User: The target is the RNA-binding protein KhpA from Candidatus Peregrinibacteria.

Target sequence: MSEDTATLPGYAFLQYVLDALCEDKDQLVIEGKKDELGILLTVRVSERDMGKLIGKGGQTVKALRTLIRIIGGNAAERVNLKILEPDSASLAA

Starting minibinder: GPPDDDREWDDANFTPADYRLVKRKGEDLLRIIEERNAGGKRARSVAMVRRQIDELLAILAAR

Folding the sequences together gives this model.
Amino acid sequence: MSEDTATLPGYAFLQYVLDALCEDKDQLVIEGKKDELGILLTVRVSERDMGKLIGKGGQTVKALRTLIRIIGGNAAERVNLKILEPDSASLAA
Amino acid sequence: GPPDDDREWDDANFTPADYRLVKRKGEDLLRIIEERNAGGKRARSVAMVRRQIDELLAILAAR
């Protein structure tokens, strides 16, 4: 549907960060969609990479959410980051 | 469960607080990814993250 997902504000930044953090590149999934509320970037990583993405005290994911939100605002888009549970957790829990 | 519509924020508004947030959070993030990349195998991805943070800081400082 959207070959332009990589051009969504924040997507490339998120890709580079996760490329730097994650070991299991084959389990890294980044998706993006735009709806009436804005842009939603969703991320799934392997179970062992989840700790790296979250970081001590949530420091890494908090920085990532903040930076992506400001990147979006600079492009006049509302961008939110959602971290999916690995594997069987599926979606919203 | 609670609704997932916590995307309420003032878009398009530049403030001095945005610059400080990007600086602080960008430094935190760069420190984290640089430490994990001590062997240099992810140097390009780290460099691209740094470039994008620096570019954002420059844009925010110019506004």
């Amino acid at each position: 549907m959207s070959e332009d997902t990589a051009t969504l504000p924040g997507y490339a930044f998120l890709q580079y960060v996760l490329d730097a953090l994650c070991e299991d590149k084959d389990q890294l999934v980044i998706e993006g969609k735009k709806d009436e509320l804005g842009i939603l970037l969703t991320v799934r990583v392997s179970e062992r990479d989840m700790g790296k993405l979250i970081g001590k005290g949530g420091q890494t994911v908090k920085a990532l959410r903040t930076l992506i939100r400001i990147i979006g605002g600079n492009a006049a888009e509302r961008v939110n980051l959602k971290i999916l549970e690995p594997d069987s957790a599926s979606l919203a829990a | 469960g609670p609704p997932d519509d916590d995307r309420e924020w003032d878009d398009a508004n530049f403030t001095p607080a945005d610059y400080r947030l990007v600086k602080r959070k960008g430094e935190d993030l760069l420190r984290i990814i640089e430490e994990r990349n001590a062997g240099g195998k992810r140097a390009r991805s780290v460099a691209m993250v740094r470039r994008q943070i620096d570019e954002l800081l420059a844009i925010l400082a110019a506004r």

Expert: All structures and binding effects here are computed predictions, not measurements.

User: The first trial is Asp4Tyr, in a binder loop. What happens?

Expert: Asp4 has no lasting contact with the target. With tyrosine, computed binding is about the same, so the starting design remains the baseline. Tyr4 only grazes target Lys82 and Ile83, probably too lightly to matter, and binder Trp9 loses contact with target Arg78.

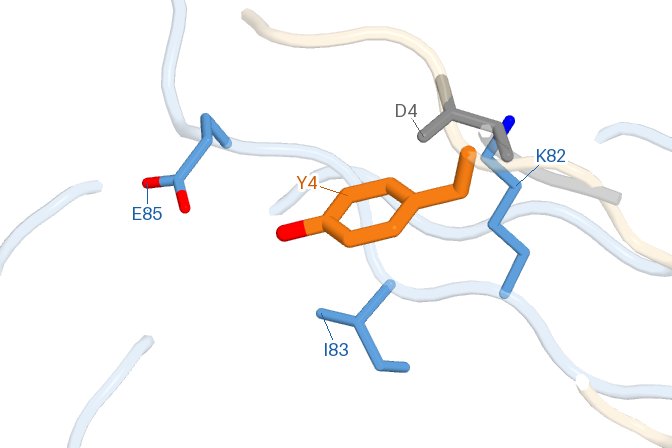
Asp4Tyr with the old binder laid onto the new pose, showing the old side chain in gray, the new in orange, and target Lys82, Ile83 and Glu85 in blue. The close-ups each come from a single predicted structure, whose polar contacts are dashed; the description keeps to bonds found in a majority of the models.

User: What about Gly26Leu, in the binder's first helix?

Expert: Gly26 lies just within reach of target Leu67. The modelled interaction gets weaker, and glycine stays. The variant cannot be placed reliably on the target, so contacts offer no explanation, though leucine may need more room than this site has.

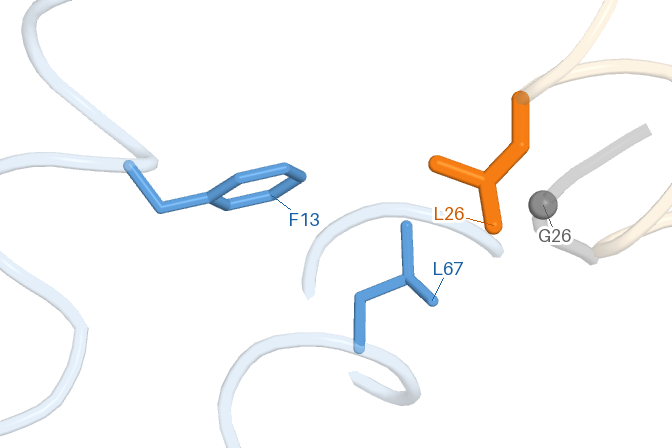
Gly26Leu with target Phe13 and Leu67.

User: And Gln52Met, in the second helix?

Expert: Gln52 rests against target Phe13 and Tyr16. The substitution is predicted to stabilize the complex greatly, and it enters the baseline. Met52 keeps both aromatic partners and adds target Ala12. A flexible, nonpolar side chain probably suits this patch better than an amide, which is costly to pull out of water. Elsewhere, binder Arg36 gains contact with target Leu21, and binder Ile59 with target Asn74.

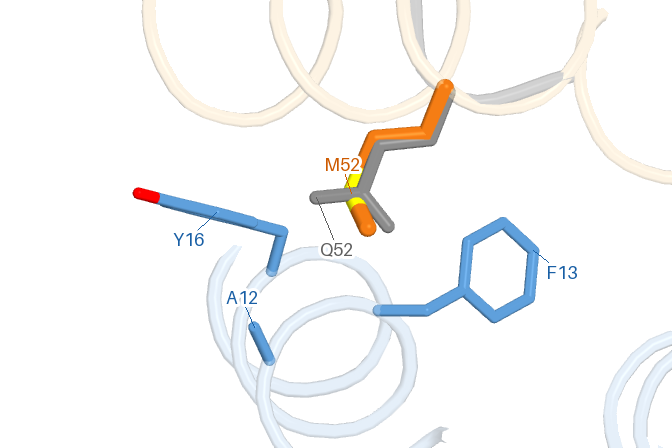
Gln52Met with target Ala12, Phe13 and Tyr16.

User: How does the loop substitution Arg7Leu fare?

Expert: Arg7 has no regular partner on the target. Computed binding hardly moves, and the baseline stands. Leucine finds no partner either, which may be why. Binder Arg63 gains a hydrogen bond to target Asn74, while binder Ser45 loses one to target Asp19.

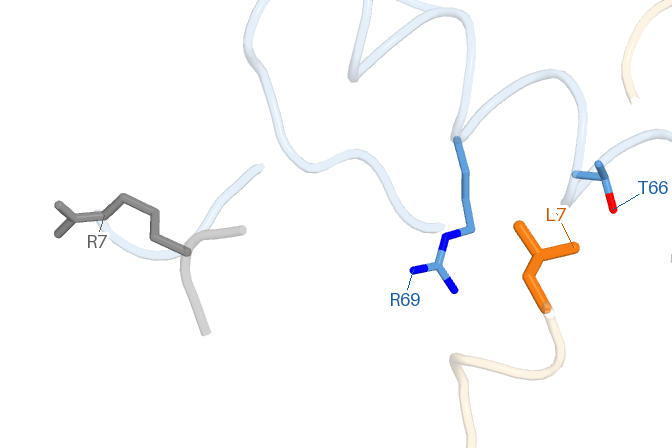
Arg7Leu with target Thr66 and Arg69, the old binder overlaid on the new pose.

User: What about Arg7Gln at the same site?

Expert: This replaces the same unengaged arginine. The modelled interaction is about as strong as before, so Arg7 stays. Glutamine also makes no steady contact, and binder Arg36 parts from target Leu21. Position 7 seems to contribute little with any of these side chains.

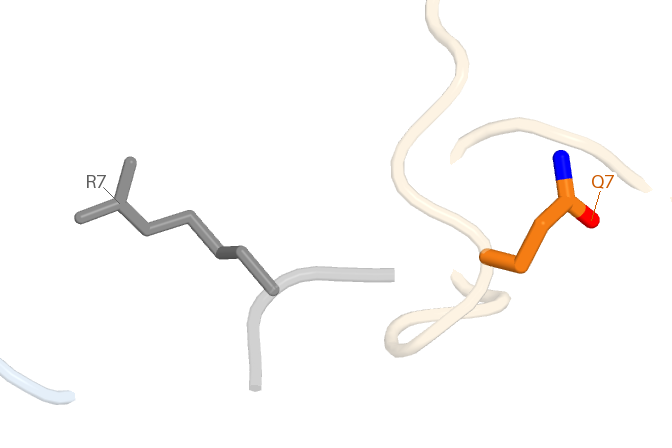
Arg7Gln with the old binder overlaid on the new pose and no target residue near enough to draw.

User: What does Arg42His do, in the loop between the binder's helices?

Expert: Arg42 lies against target Ala20, hydrogen-bonds to its backbone and forms a salt bridge with Glu23, but sits near the target's positive Lys25. The substitution is predicted to leave stability about the same and is not kept. His42 still touches Ala20 and hydrogen-bonds to that lysine. The new bond and reduced repulsion may offset the polar contacts given up.

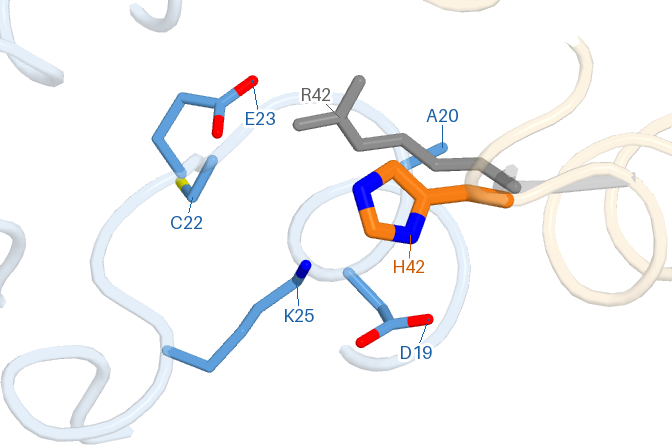
Arg42His with target Asp19, Ala20, Cys22, Glu23 and Lys25.

User: And Ile59Met, late in the second helix?

Expert: Ile59 leans on target Asn74. Computed binding stays level, and isoleucine remains. Met59 only brushes Asn74, suggesting that little depends on this contact.

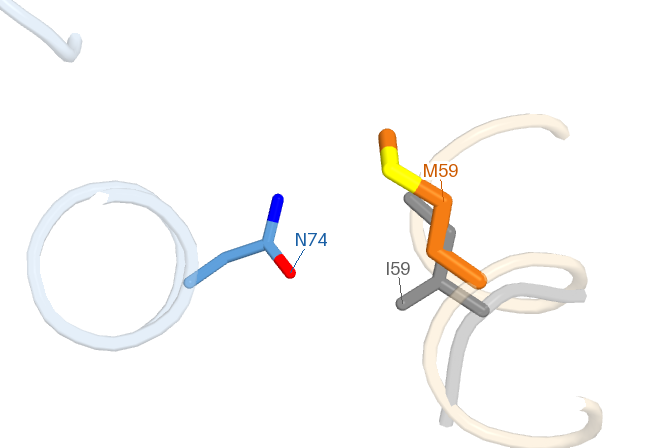
Ile59Met with target Asn74.

User: What follows from Lys25Gln in the binder's first helix?

Expert: Binder Lys25 lies along target Ala63, Thr66 and Leu67. There is no real change in the modelled interaction, so the baseline holds. Glutamine meets the same residues, which suggests that the side chain's reach matters more than its charge. Binder Asp18 picks up target Ile70, while binder Ser45 loses its hydrogen bond to target Asp19.

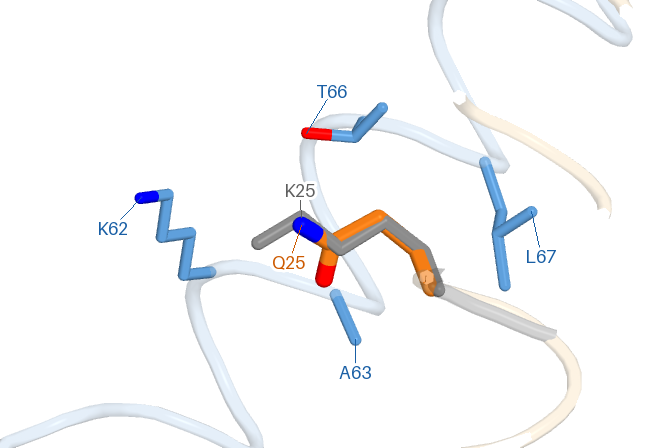
Lys25Gln with target Lys62, Ala63, Thr66 and Leu67.

User: How about Val49Leu, in the second helix?

Expert: Val49 sits against target Phe13, Tyr16 and Val17. Leucine is predicted to destabilize the complex severely, so valine stays. Leu49 reaches the same residues, but the binder shifts. Its Phe14 and Arg36 lose target Asn74 and Leu21, respectively, and its Ser45 loses the hydrogen bond to target Asp19. The site probably fits valine so closely that a longer, differently branched side chain displaces the binder.

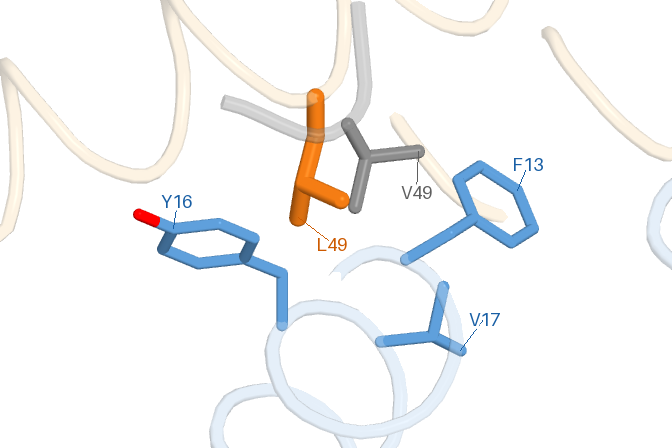
Val49Leu with target Phe13, Tyr16 and Val17.

User: What happens with Trp9Asp, in the binder's opening loop?

Expert: Trp9 touches target Arg78 and Asn80 in the starting design, but has no steady partner in the current baseline. Computed binding is essentially unchanged, and the substitution is set aside. Asp9 is likewise unengaged, a plausible reason for the small effect. Binder Leu21 and Arg42 gain contact with target Ile70 and Lys25, respectively, while binder Phe14 leaves target Gly73.

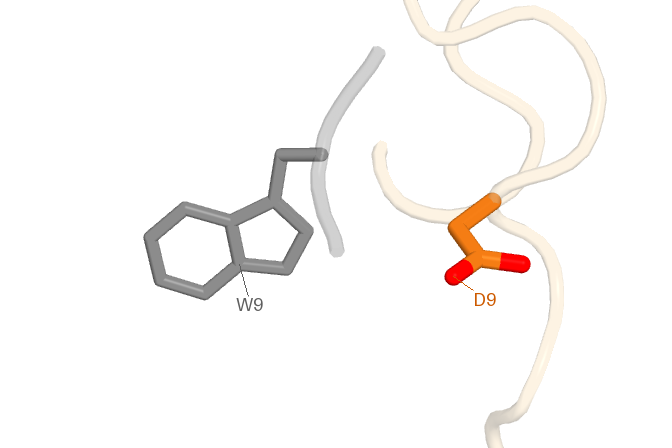
Trp9Asp with the old binder overlaid on the new pose and no target residue near enough to draw.

User: And Trp9Ile?

Expert: The starting point is again tryptophan without a steady partner. The modelled interaction gets stronger, and Ile9 joins Met52 in the baseline. Isoleucine settles against target Ile70. Since aspartate brings no predicted gain, this nonpolar contact is a likelier cause than simply removing tryptophan. Binder Asp6 also gains a salt bridge to target Lys62, and binder Leu56 and Leu60 meet target Ile71 and Ile70, respectively. In exchange, binder Phe14 loses target Gly73 and Asn74, and binder Val22 loses target Leu67.

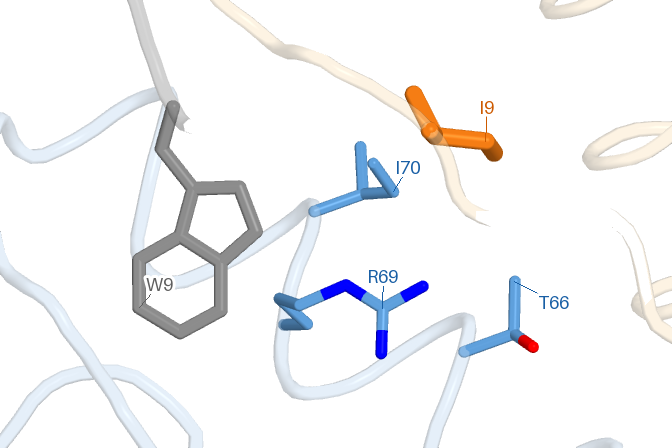
Trp9Ile with target Thr66, Arg69 and Ile70, the old binder overlaid on the new pose.

User: What does Ile33Leu do in the first helix?

Expert: Ile33 contacts target Ala20 and Leu21. Predicted stability is much the same, so isoleucine is retained. Leucine covers the same pair, and this nonpolar patch apparently accepts either branching pattern.

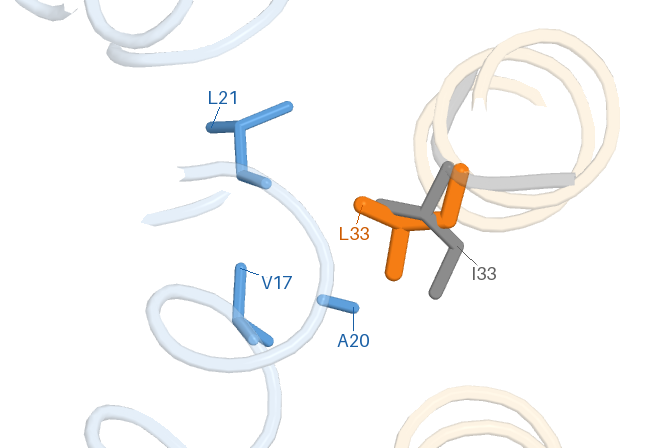
Ile33Leu with target Val17, Ala20 and Leu21.

User: How does Met48Lys fare in the second helix?

Expert: Met48 lies against target Tyr16. Computed binding holds steady, leaving the baseline as it is. Lys48 keeps that contact, probably because its hydrocarbon stem can stand in for methionine. Binder Arg42 also makes a salt bridge with target Glu23, a pairing that comes and goes between models.

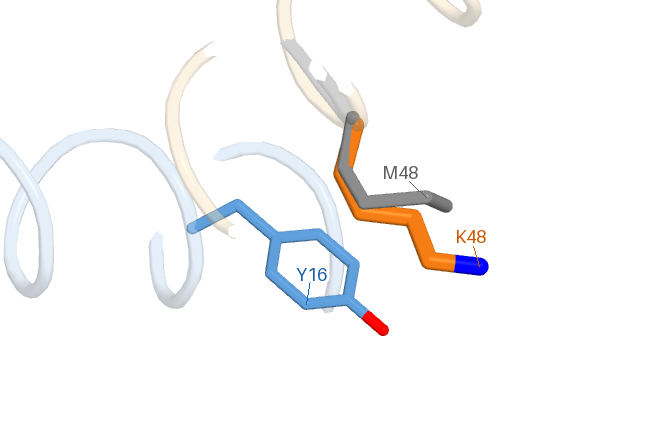
Met48Lys with target Tyr16.

User: What about Ser45Ala, a turn earlier?

Expert: Ser45 touches target Tyr16, Asp19 and Ala20, and hydrogen-bonds to Asp19. The modelled interaction scarcely changes, and serine stays. Alanine keeps contact with Asp19 and Ala20 without the hydrogen bond, so that bond seems to add little.

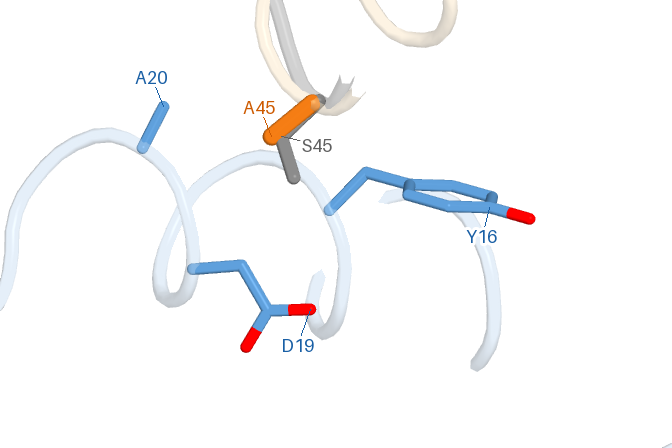
Ser45Ala with target Tyr16, Asp19 and Ala20.

User: And Ser45Ile?

Expert: This replaces the same serine, bonded to target Asp19 and touching Tyr16 and Ala20. Again computed binding is about equal, and the baseline is kept. Ile45 meets the same residues with no hydrogen bond. Binder Arg42 gains a hydrogen bond to the backbone of target Ala20 and a salt bridge to Glu23, while binder Val49 loses target Phe13. Position 45 appears tolerant of both small and larger side chains.

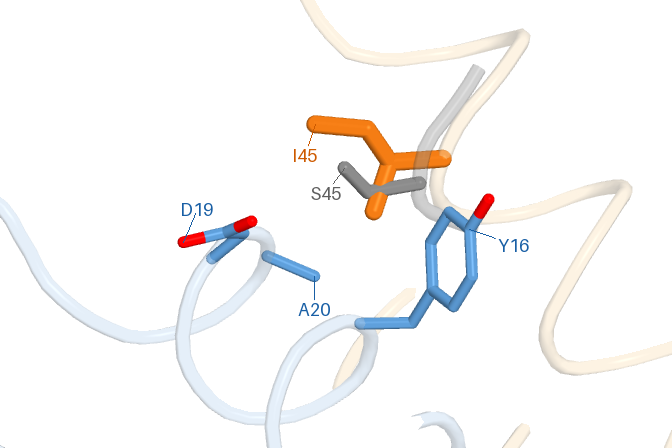
Ser45Ile with target Tyr16, Asp19 and Ala20.

User: What comes of Ile59Tyr, in the second helix?

Expert: In this baseline, Ile59 only skims target Asn74. Tyrosine is predicted to be roughly neutral and is not carried forward. It rests more fully against Asn74, but covering that polar side chain from here seems to earn little.

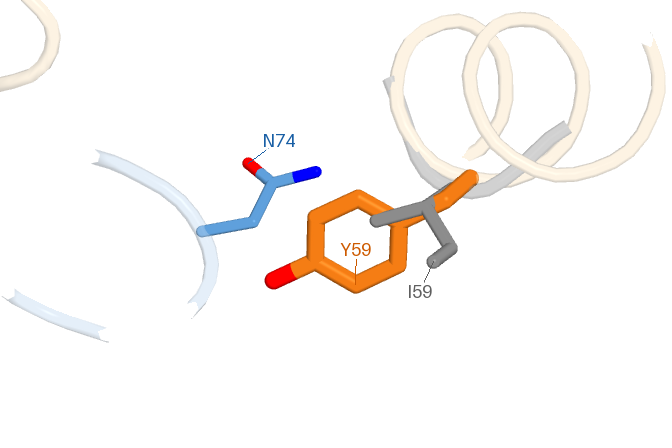
Ile59Tyr with target Asn74.

User: How about Gly26Phe, in the first helix?

Expert: Gly26 makes only glancing contact with target Leu67. Computed binding goes down sharply, so glycine remains. Phe26 presses against target Phe13 and Leu67, while binder Val49 loses Phe13 and binder Leu56 trades target Ile70 for Asn74. Together with Gly26Leu, this suggests that bulk here crowds the interface, even when it adds contacts of its own.

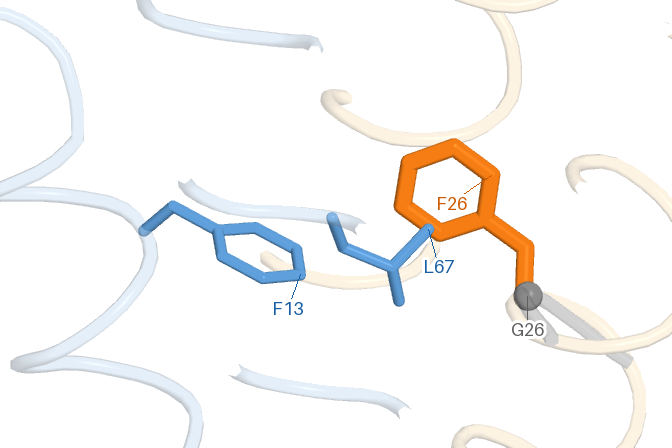
Gly26Phe with target Phe13 and Leu67.

User: What does Asp11Leu do in the opening loop?

Expert: Asp11 just brushes target Gly73. Computed binding goes up, and the substitution joins the baseline. Leu11 lies against target Ile70, Gly73 and Asn74, and binder Arg42 regains its salt bridge with target Glu23. Leucine probably helps by burying nonpolar surface around Ile70, which a charged aspartate is poorly suited to do.

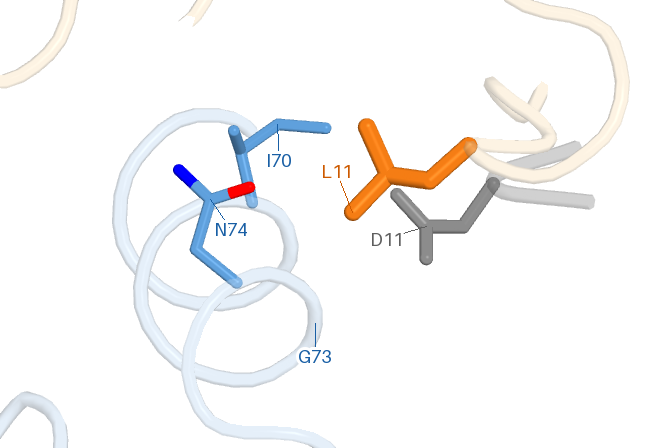
Asp11Leu with target Ile70, Gly73 and Asn74.

User: Which design comes out best overall?

Expert: The best variant carries Trp9Ile/Asp11Leu/Gln52Met. Its modelled interaction is far stronger than the starting design's, and its interface is predicted with confidence.

Final sequence: GPPDDDREIDLANFTPADYRLVKRKGEDLLRIIEERNAGGKRARSVAMVRRMIDELLAILAAR

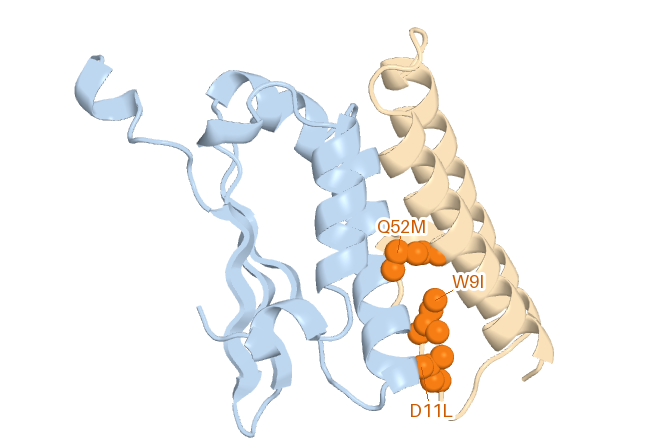
The whole final complex, with the target in pale blue, the binder in pale orange and the side chains that differ from the start as orange spheres.

User: What does this target want from a binder?

Expert: The predictions favor well-fitted nonpolar side chains against the target's helices. Binder Leu29, Val49, Met52 and Ile53 gather around target Phe13, with Val49 and Met52 also meeting Tyr16, and methionine is strongly preferred to glutamine at 52. Around target Ile70, they favor aliphatic residues at binder loop positions 9 and 11, alongside binder Val22, Leu56 and Leu60. Salt bridges from binder Asp6 and Arg42 to target Lys62 and Glu23 accompany these patches, although histidine does about as well at 42.

Binder positions 25, 33, 45, 48 and 59 touch the target but accept the alternatives tried, and the substitutions at 4 and 7 make little difference. What the models disfavor is extra bulk where the fit already appears close, so they favor keeping glycine at binder position 26 and valine at 49.